# Mutating a minibinder against a Rieske domain-containing protein

The target was a Rieske domain-containing protein from Verrucomicrobiota.

Target sequence: MMTKKLEMKMAEIFLKVADINELQEGRGIQKVVNNREIGLFCEDGQVFAIDGECPHVGGPLGEGFVEEGKVYCPLHGWPFDLKTGKCLTNSRAKVECFSTKVKDGEVFISLSE

Starting binder: MSELEREIERLLEELYERLPPEGRKYVNFLTMEFMYYAKRGDEEKLRELAETLREFKKTYDAERIRAYIRSMPPKEAVRMHKAHNEEEARQ

Modelled complex:
């Protein structure tokens, strides 16, 4: 019992957050998962999940525009790398990235800290 | 600045003041779009934008504005964002 609980606590827990059909190339969607804003994106058949709150003024990154592996916040256009979460116009700005899985047309993410 | 451009500025100010708080953030995008077309002298796009803003004023519906922004071709939206970022860096 104790060992199993510790193993579950150390293992990534994936939560279903969307169907793949909700994702469109060049755009994202914004979801609330466990009281966190999450941006979900699809580019070249790969799904990305990042913190959905732009650190600038709180713009919804999941409603941003995607080009060449970056999402542009819809409010002021700060670009964030989808793989690293780093802002390309402000080296001190970064958003958290989350692991993703796609199974049977469903998108899962892990919010492990 | 033209009469059309002054009209667009007034429309944007009214939208900002009258929209619910959750919709005001989208006025930032519309302002960037206006500046993008104005700097390029694109009168056709400016007239289209003015018509769009007049429609938004009929209801002050934040969801209609969000839908408009999300319907924009991504490459066009990115070009506008890149131009905006360059202007911010110069200032």
């Amino acid at each position: 019992m104790m060992t199993k609980k510790l193993e579950m606590k150390m293992a990534e827990i994936f939560l279903k957050v969307a169907d793949i059909n909700e994702l469109q190339e060049g755009r994202g969607i914004q979801k609330v998962v466990n009281n966190r804003e999450i941006g979900l994106f699809c580019e070249d058949g790969q799904v990305f999940a990042i913190d959905g709150e732009c650190p600038h003024v709180g713009g919804p990154l999941g409603e941003g525009f995607v080009e060449e592996g970056k999402v542009y916040c819809p409010l002021h256009g700060w670009p964030f790398d989808l793989k690293t979460g780093k802002c390309l116009t402000n080296s001190r700005a970064k958003v958290e990235c989350f692991s993703t899985k796609v199974k049977d047309g469903e998108v899962f993410i892990s919010l492990s800290e | 600045m033209s009469e059309l451009e002054r009209e667009i500025e007034r429309l944007l100010e009214e939208l900002y003041e009258r929209l619910p708080p959750e919709g005001r953030k989208y006025v930032n995008f519309l302002t960037m779009e206006f500046m993008y077309y104005a700097k390029r002298g694109d009168e056709e796009k400016l007239r289209e934008l003015a018509e769009t803003l007049r429609e938004f004023k009929k209801t002050y519906d934040a969801e209609r504005i969000r839908a408009y922004i999300r319907s924009m071709p991504p490459k066009e939206a990115v070009r506008m964002h890149k131009a905006h970022n360059e202007e911010e860096a110069r200032q």

All structures and mutational effects described here were computed predictions, not measurements.

## Y26N/H84N

In the starting binder, our first reference, Tyr26 on helix 2 grazed target Glu63 and Leu75, and His84 on helix 5 grazed target His76. Swapped into the reference, Y26N/H84N severely impaired predicted binding. No reliable pose emerged. Losing the tyrosine ring may have mattered, but such light contacts hardly explained the drop.

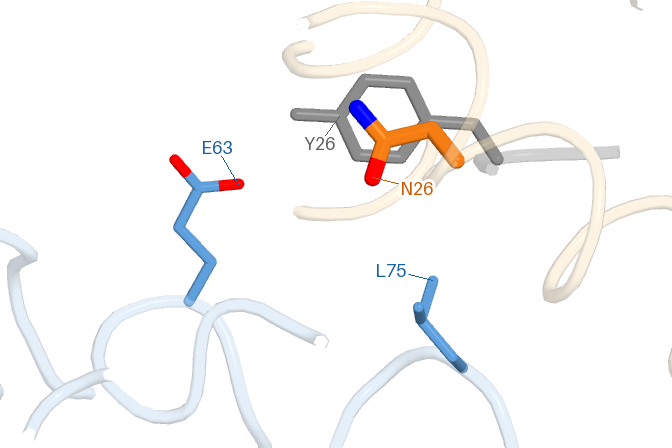
Y26N beside target Glu63 and Leu75, with the old side chain gray, the new one orange and target residues blue. Each close-up shows one of several predicted models, with close polar atoms joined by dashes; the description keeps to bonds found in a majority of the models.

## N28L/P74L

Binder Asn28, on helix 2, lay against target His76, and binder Pro74, on helix 5, against target Gly26 and Arg27. For predicted binding, N28L/P74L was detrimental. The variant could not be placed with confidence; losing either the polar amide or the rigid proline might have been responsible.

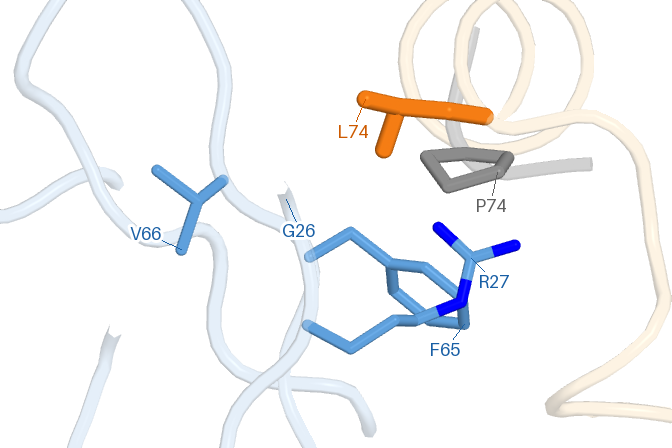
Binder P74L with target Gly26, Arg27, Phe65 and Val66.

## M72E/K82V

The binder's loop residue Met72 brushed target Arg27 and Phe65, while its Lys82, on helix 5, formed a salt bridge with target Glu67 and leaned on Tyr72. With M72E/K82V, the computed outcome for binding was a steep decline. The pose was uncertain, but valine could not have kept the salt bridge, and glutamate probably suited the aromatic Phe65 poorly.

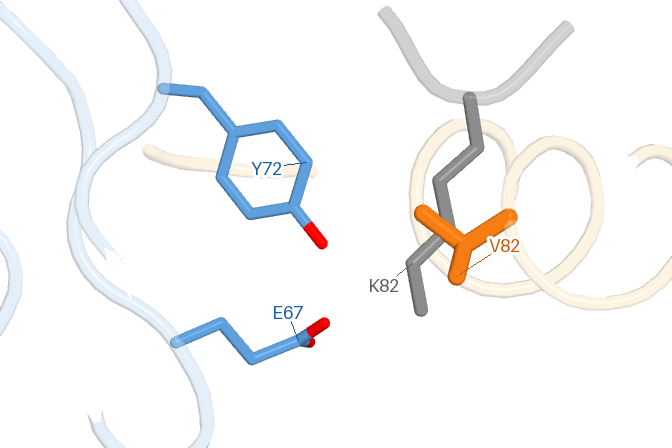
K82V laid onto the reference pose, with target Glu67 and Tyr72.

## N28W/P73Y

Binder Asn28 contacted target His76, and binder Pro73, in a loop, just reached target Arg27. The model suggested that N28W/P73Y greatly hindered recognition of the target. It found no convincing arrangement, perhaps because one or both bulky rings lacked room against the target's loops.

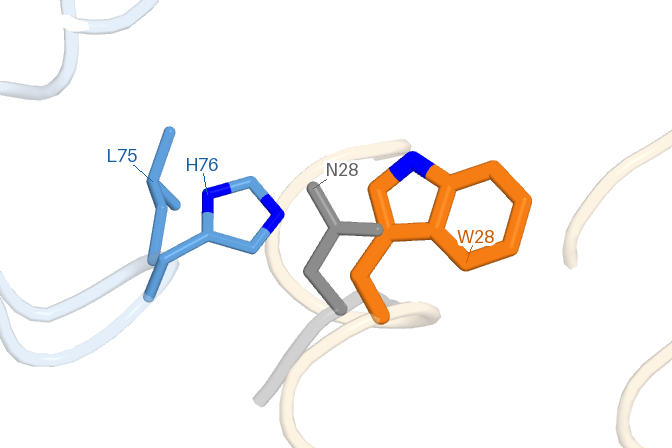
N28W laid onto the reference pose, with target Leu75 and His76.

## N28H/H84R

Binder Asn28 and His84 both met target His76, the latter only lightly. Judged against the reference, the N28H/H84R variant's predicted hold was neither firmer nor looser, and it was not kept. Both new side chains rested on His76, which apparently tolerated these polar neighbours without net benefit.

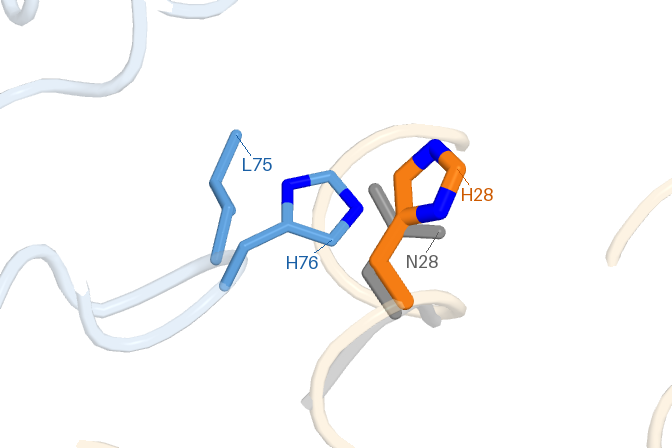
N28H with target Leu75 and His76.

## P20S/H81M

The binder's loop residue Pro20 had no persistent target contact, whereas its His81, on helix 5, sat against target Tyr72 and Gly77. According to the structural model, P20S/H81M greatly increased binding, and this variant became the reference.

Ser20 also stayed off the target. Met81 kept the histidine's partners and added target Phe65 and Pro74. A flexible, nonpolar side chain plausibly fitted this hydrophobic patch better than a polar ring, although Ser20 could have contributed.

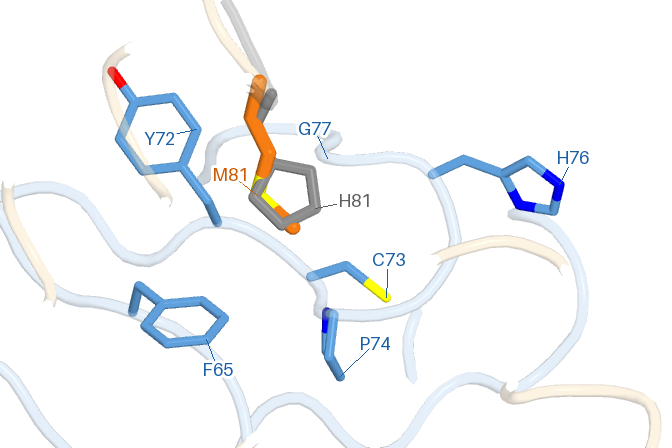
H81M with target Phe65, Tyr72, Cys73, Pro74, His76 and Gly77.

## R70E/K75M

Binder Arg70, on helix 4, hydrogen-bonded to the backbone of target Gly28 and, through its own backbone, to Arg27; it also lay against Glu63. Binder Lys75, on helix 5, skimmed target Glu67. Introduced into the reference, R70E/K75M badly impaired modelled binding. No dependable pose remained. Glutamate probably could not replace arginine as a hydrogen-bond donor, and may have repelled Glu63.

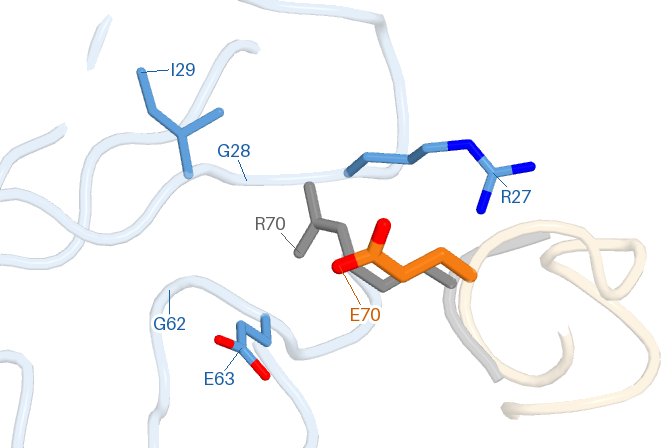
R70E laid onto the reference pose, with target Arg27, Gly28, Ile29, Gly62 and Glu63.

## N28R/F29I

On binder helix 2, Asn28 touched target His76 and Phe29 touched target Phe65. For predicted binding, N28R/F29I was strongly detrimental. Arg28 shifted to target Leu75 and Ile29 to target Pro74. Binder Lys25 and Tyr26 lost Leu75, and binder Ile69 lost Phe65. The interface seemed to have slipped, and new packing of binder His84 and Asn85 against target His76 and Gly77 did not compensate.

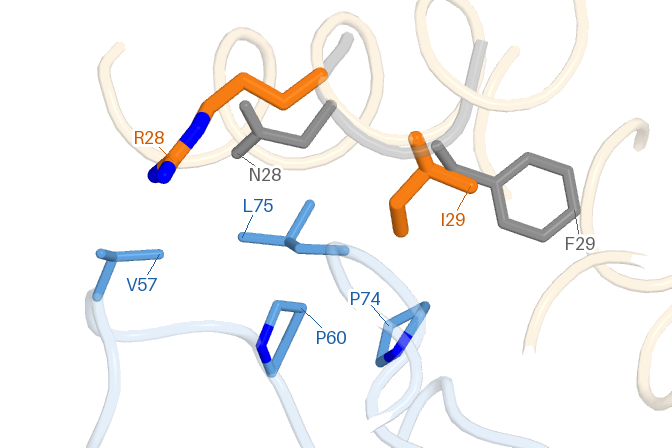
N28R/F29I with target Val57, Pro60, Pro74 and Leu75, the old binder laid onto the new pose.

## V78D/N85E

On binder helix 5, Val78 nestled against target Phe65, Glu67 and Tyr72, while Asn85 hydrogen-bonded to the target's Gly77 backbone and touched Thr89. The predicted result of V78D/N85E was a sharp decline in binding. The pose was unresolved, but aspartate would have brought negative charge to aromatic rings beside Glu67, and glutamate lacked asparagine's hydrogen-bond donor.

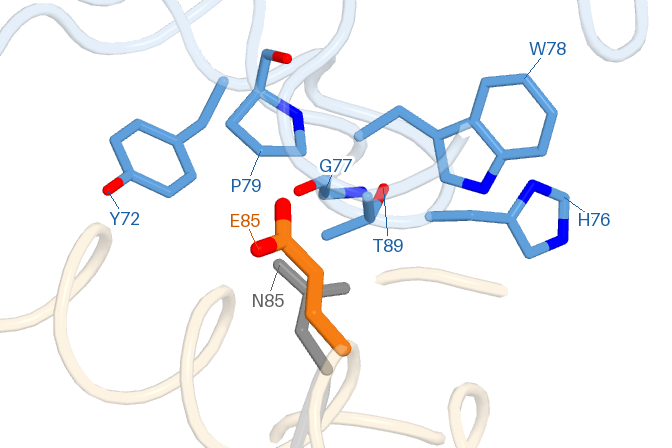
N85E laid onto the reference pose, with target Tyr72, His76, Gly77, Trp78, Pro79 and Thr89.

## F29M/M81H

Binder Phe29 and Met81 shared target Phe65, and Met81 also reached target Tyr72, Pro74 and Gly77. Our model suggested that F29M/M81H strongly hindered recognition.

Both positions left Phe65: Met29 met target Glu63 and Pro74, and His81 kept only Tyr72 and Pro74. Binder Lys25, Tyr26 and Asn28 lost their packing on target Leu75 and His76, and binder Arg70 approached the like-charged target Arg27. These changes apparently outweighed new contacts from binder Lys25 to target Glu37, a salt bridge, and from binder Met32 to Leu75.

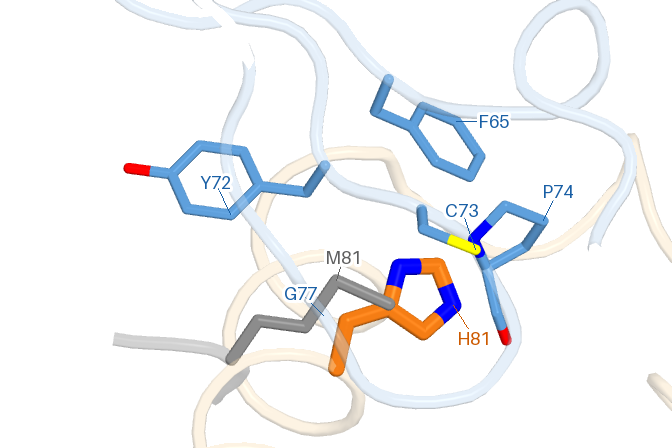
M81H with target Phe65, Tyr72, Cys73, Pro74 and Gly77.

## P74A/N85D

Binder Pro74 rested on target Gly26 and Arg27, and binder Asn85 engaged target Gly77 and Thr89. Compared with the reference, the P74A/N85D variant's modelled hold was much looser.

Ala74 moved to target Phe65, and Asp85 merely brushed His76 and Gly77. Binder Met81 lost target Tyr72, although binder Asn28 gained a hydrogen bond to the target's Leu75 backbone. Helix 5 had probably lost anchorage at both mutated positions.

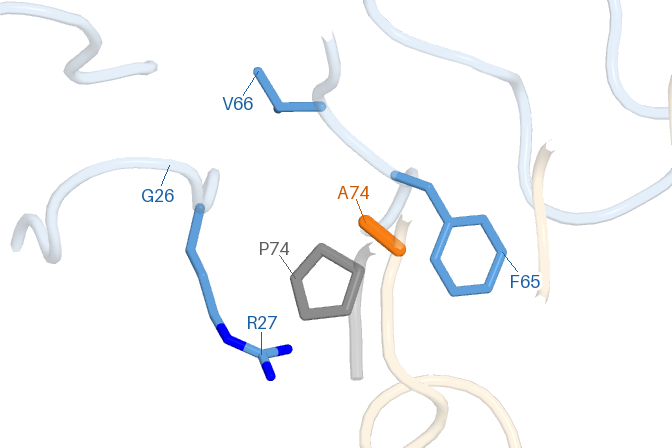
Binder P74A with target Gly26, Arg27, Phe65 and Val66.

## L12K/F34L

Neither Leu12, on binder helix 1, nor Phe34, on helix 2, consistently touched the target. According to the model, L12K/F34L increased binding, and both mutations joined the reference. The new residues also stayed off the interface, so contacts did not explain the gain.

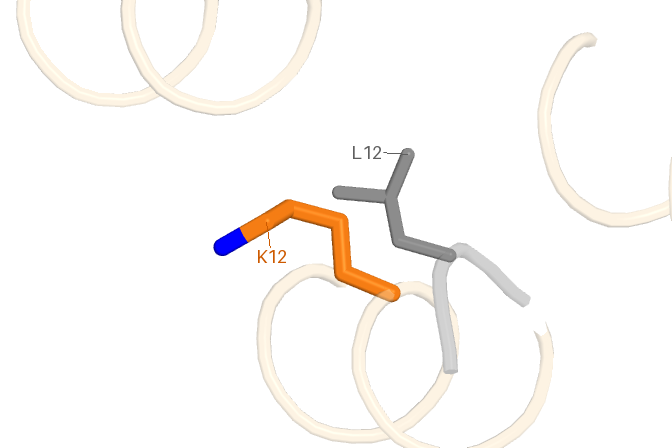
L12K, with no target residue close enough to be drawn.

## A77I/N85T

On binder helix 5, Ala77 sat against target Phe65, and Asn85 bonded to the target's Gly77 backbone and touched Thr89. Placed in the reference, A77I/N85T severely impaired predicted binding. Ile77 still met Phe65, but Thr85 only grazed target His76, Gly77, Pro79 and Thr89, and binder Met32 lost His76. Threonine may have been too short for the hydrogen bond, or isoleucine too bulky for close approach.

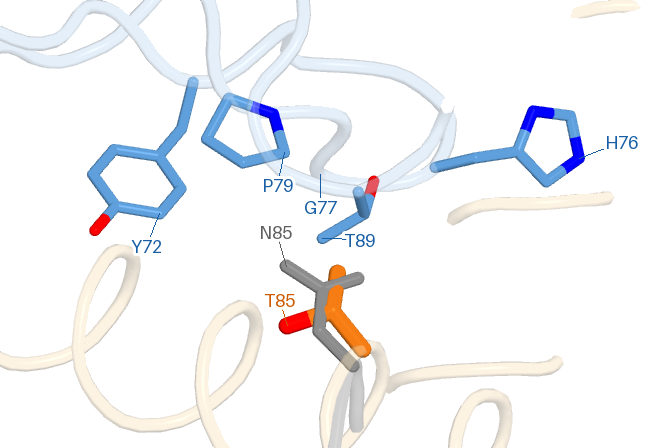
N85T with target Tyr72, His76, Gly77, Pro79 and Thr89.

## M81H/A83E

Binder Met81 spanned target Phe65, Tyr72, Pro74 and Gly77, while Ala83, on the same helix, had no steady partner. For computed binding, M81H/A83E was highly detrimental. Glu83 found no partner either, His81 retained only Tyr72 and Gly77, and binder Met72 lost its backbone hydrogen bond to target Arg27. Histidine again seemed to cover the patch poorly, though it was never tested alone.

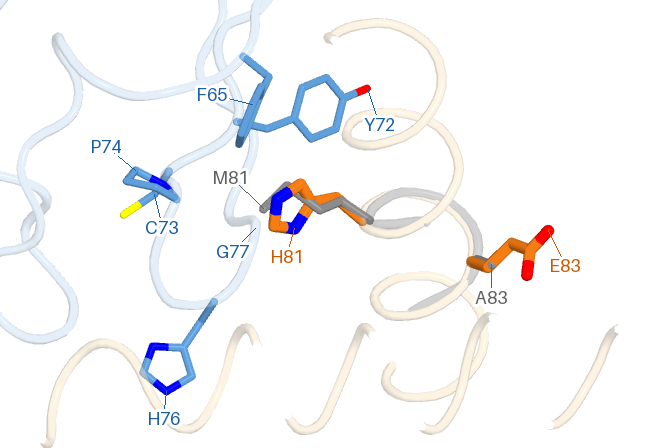
M81H/A83E with target Phe65, Tyr72, Cys73, Pro74, His76 and Gly77.

## R64A/M81I

Binder Arg64, on helix 4, made no lasting target contact, and Met81 occupied the patch around target Phe65 and Tyr72. The R64A/M81I variant's predicted hold was about as firm as that of the reference, which stayed unchanged. Ala64 remained off the interface. Ile81 kept target Phe65, Tyr72 and Gly77 but not Pro74, and binder Val78 lost Phe65. Another nonpolar side chain could apparently stand in for methionine.

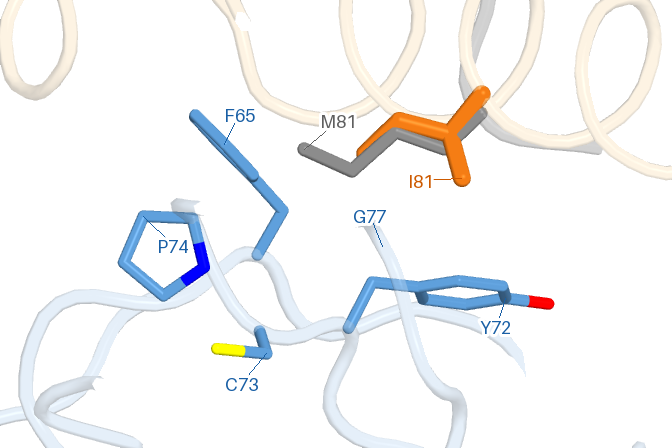
M81I with target Phe65, Tyr72, Cys73, Pro74 and Gly77.

## L30F/H84F

Binder Leu30, on helix 2, had no regular target contact, and binder His84 lightly touched target His76. According to the structural model, L30F/H84F increased binding, and the variant became the reference. Phe30 stayed off the target and Phe84 only brushed His76, but binder Tyr26 now lay against target Pro60 and hydrogen-bonded to Glu63. Phe30, a helical turn away, may have positioned that tyrosine, although the mutations were not separated.

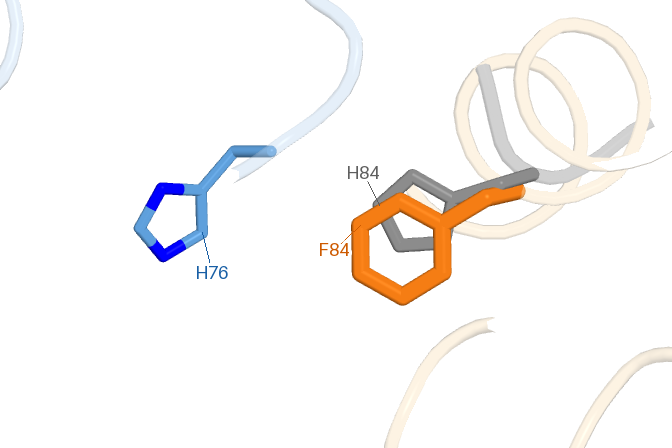
H84F with target His76.

## The final design and what the target wanted

The best design carried L12K/P20S/L30F/F34L/H81M/H84F. It had a confidently modelled interface and far better predicted binding than the start.

Final sequence: MSELEREIERLKEELYERLSPEGRKYVNFFTMELMYYAKRGDEEKLRELAETLREFKKTYDAERIRAYIRSMPPKEAVRMMKAFNEEEARQ

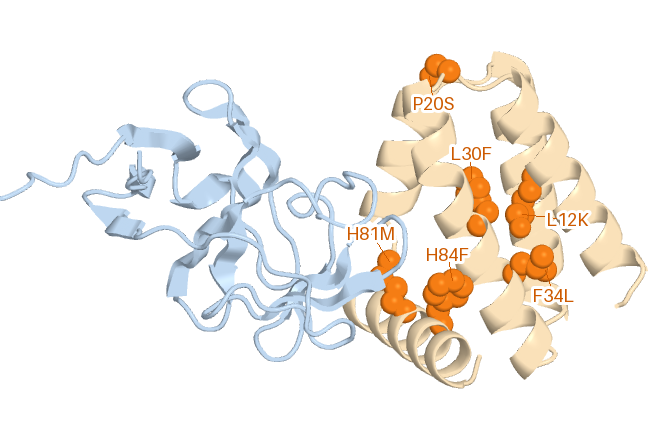
The final complex, with the target pale blue, the binder pale orange and side chains that differ from the start as orange spheres.

Because mutations came in pairs, preferences at single positions remained inferences. On binder helix 5, the predictions favored nonpolar side chains over target Phe65 and Tyr72: methionine or isoleucine at 81, valine at 78 and a small alanine at 77. Around these, they favored the binder's rigid Pro74, a positive Lys82 facing target Glu67 and Glu68, and the Asn85 amide for the target's Gly77 backbone.

On helix 4, the favored design kept Arg66 for a salt bridge with target Glu63, and Arg70 for hydrogen bonds to target Arg27 and Gly28. Binder Ile69 and Met72 added cover for Phe65. On helix 2, it kept aromatic Tyr26 and Phe29, with a modestly sized polar residue at 28 beside target His76.

The predictions disfavored variants with acidic residues at binder positions 70, 72, 78 or 85, histidine at 81, or leucine, tryptophan or arginine at 28.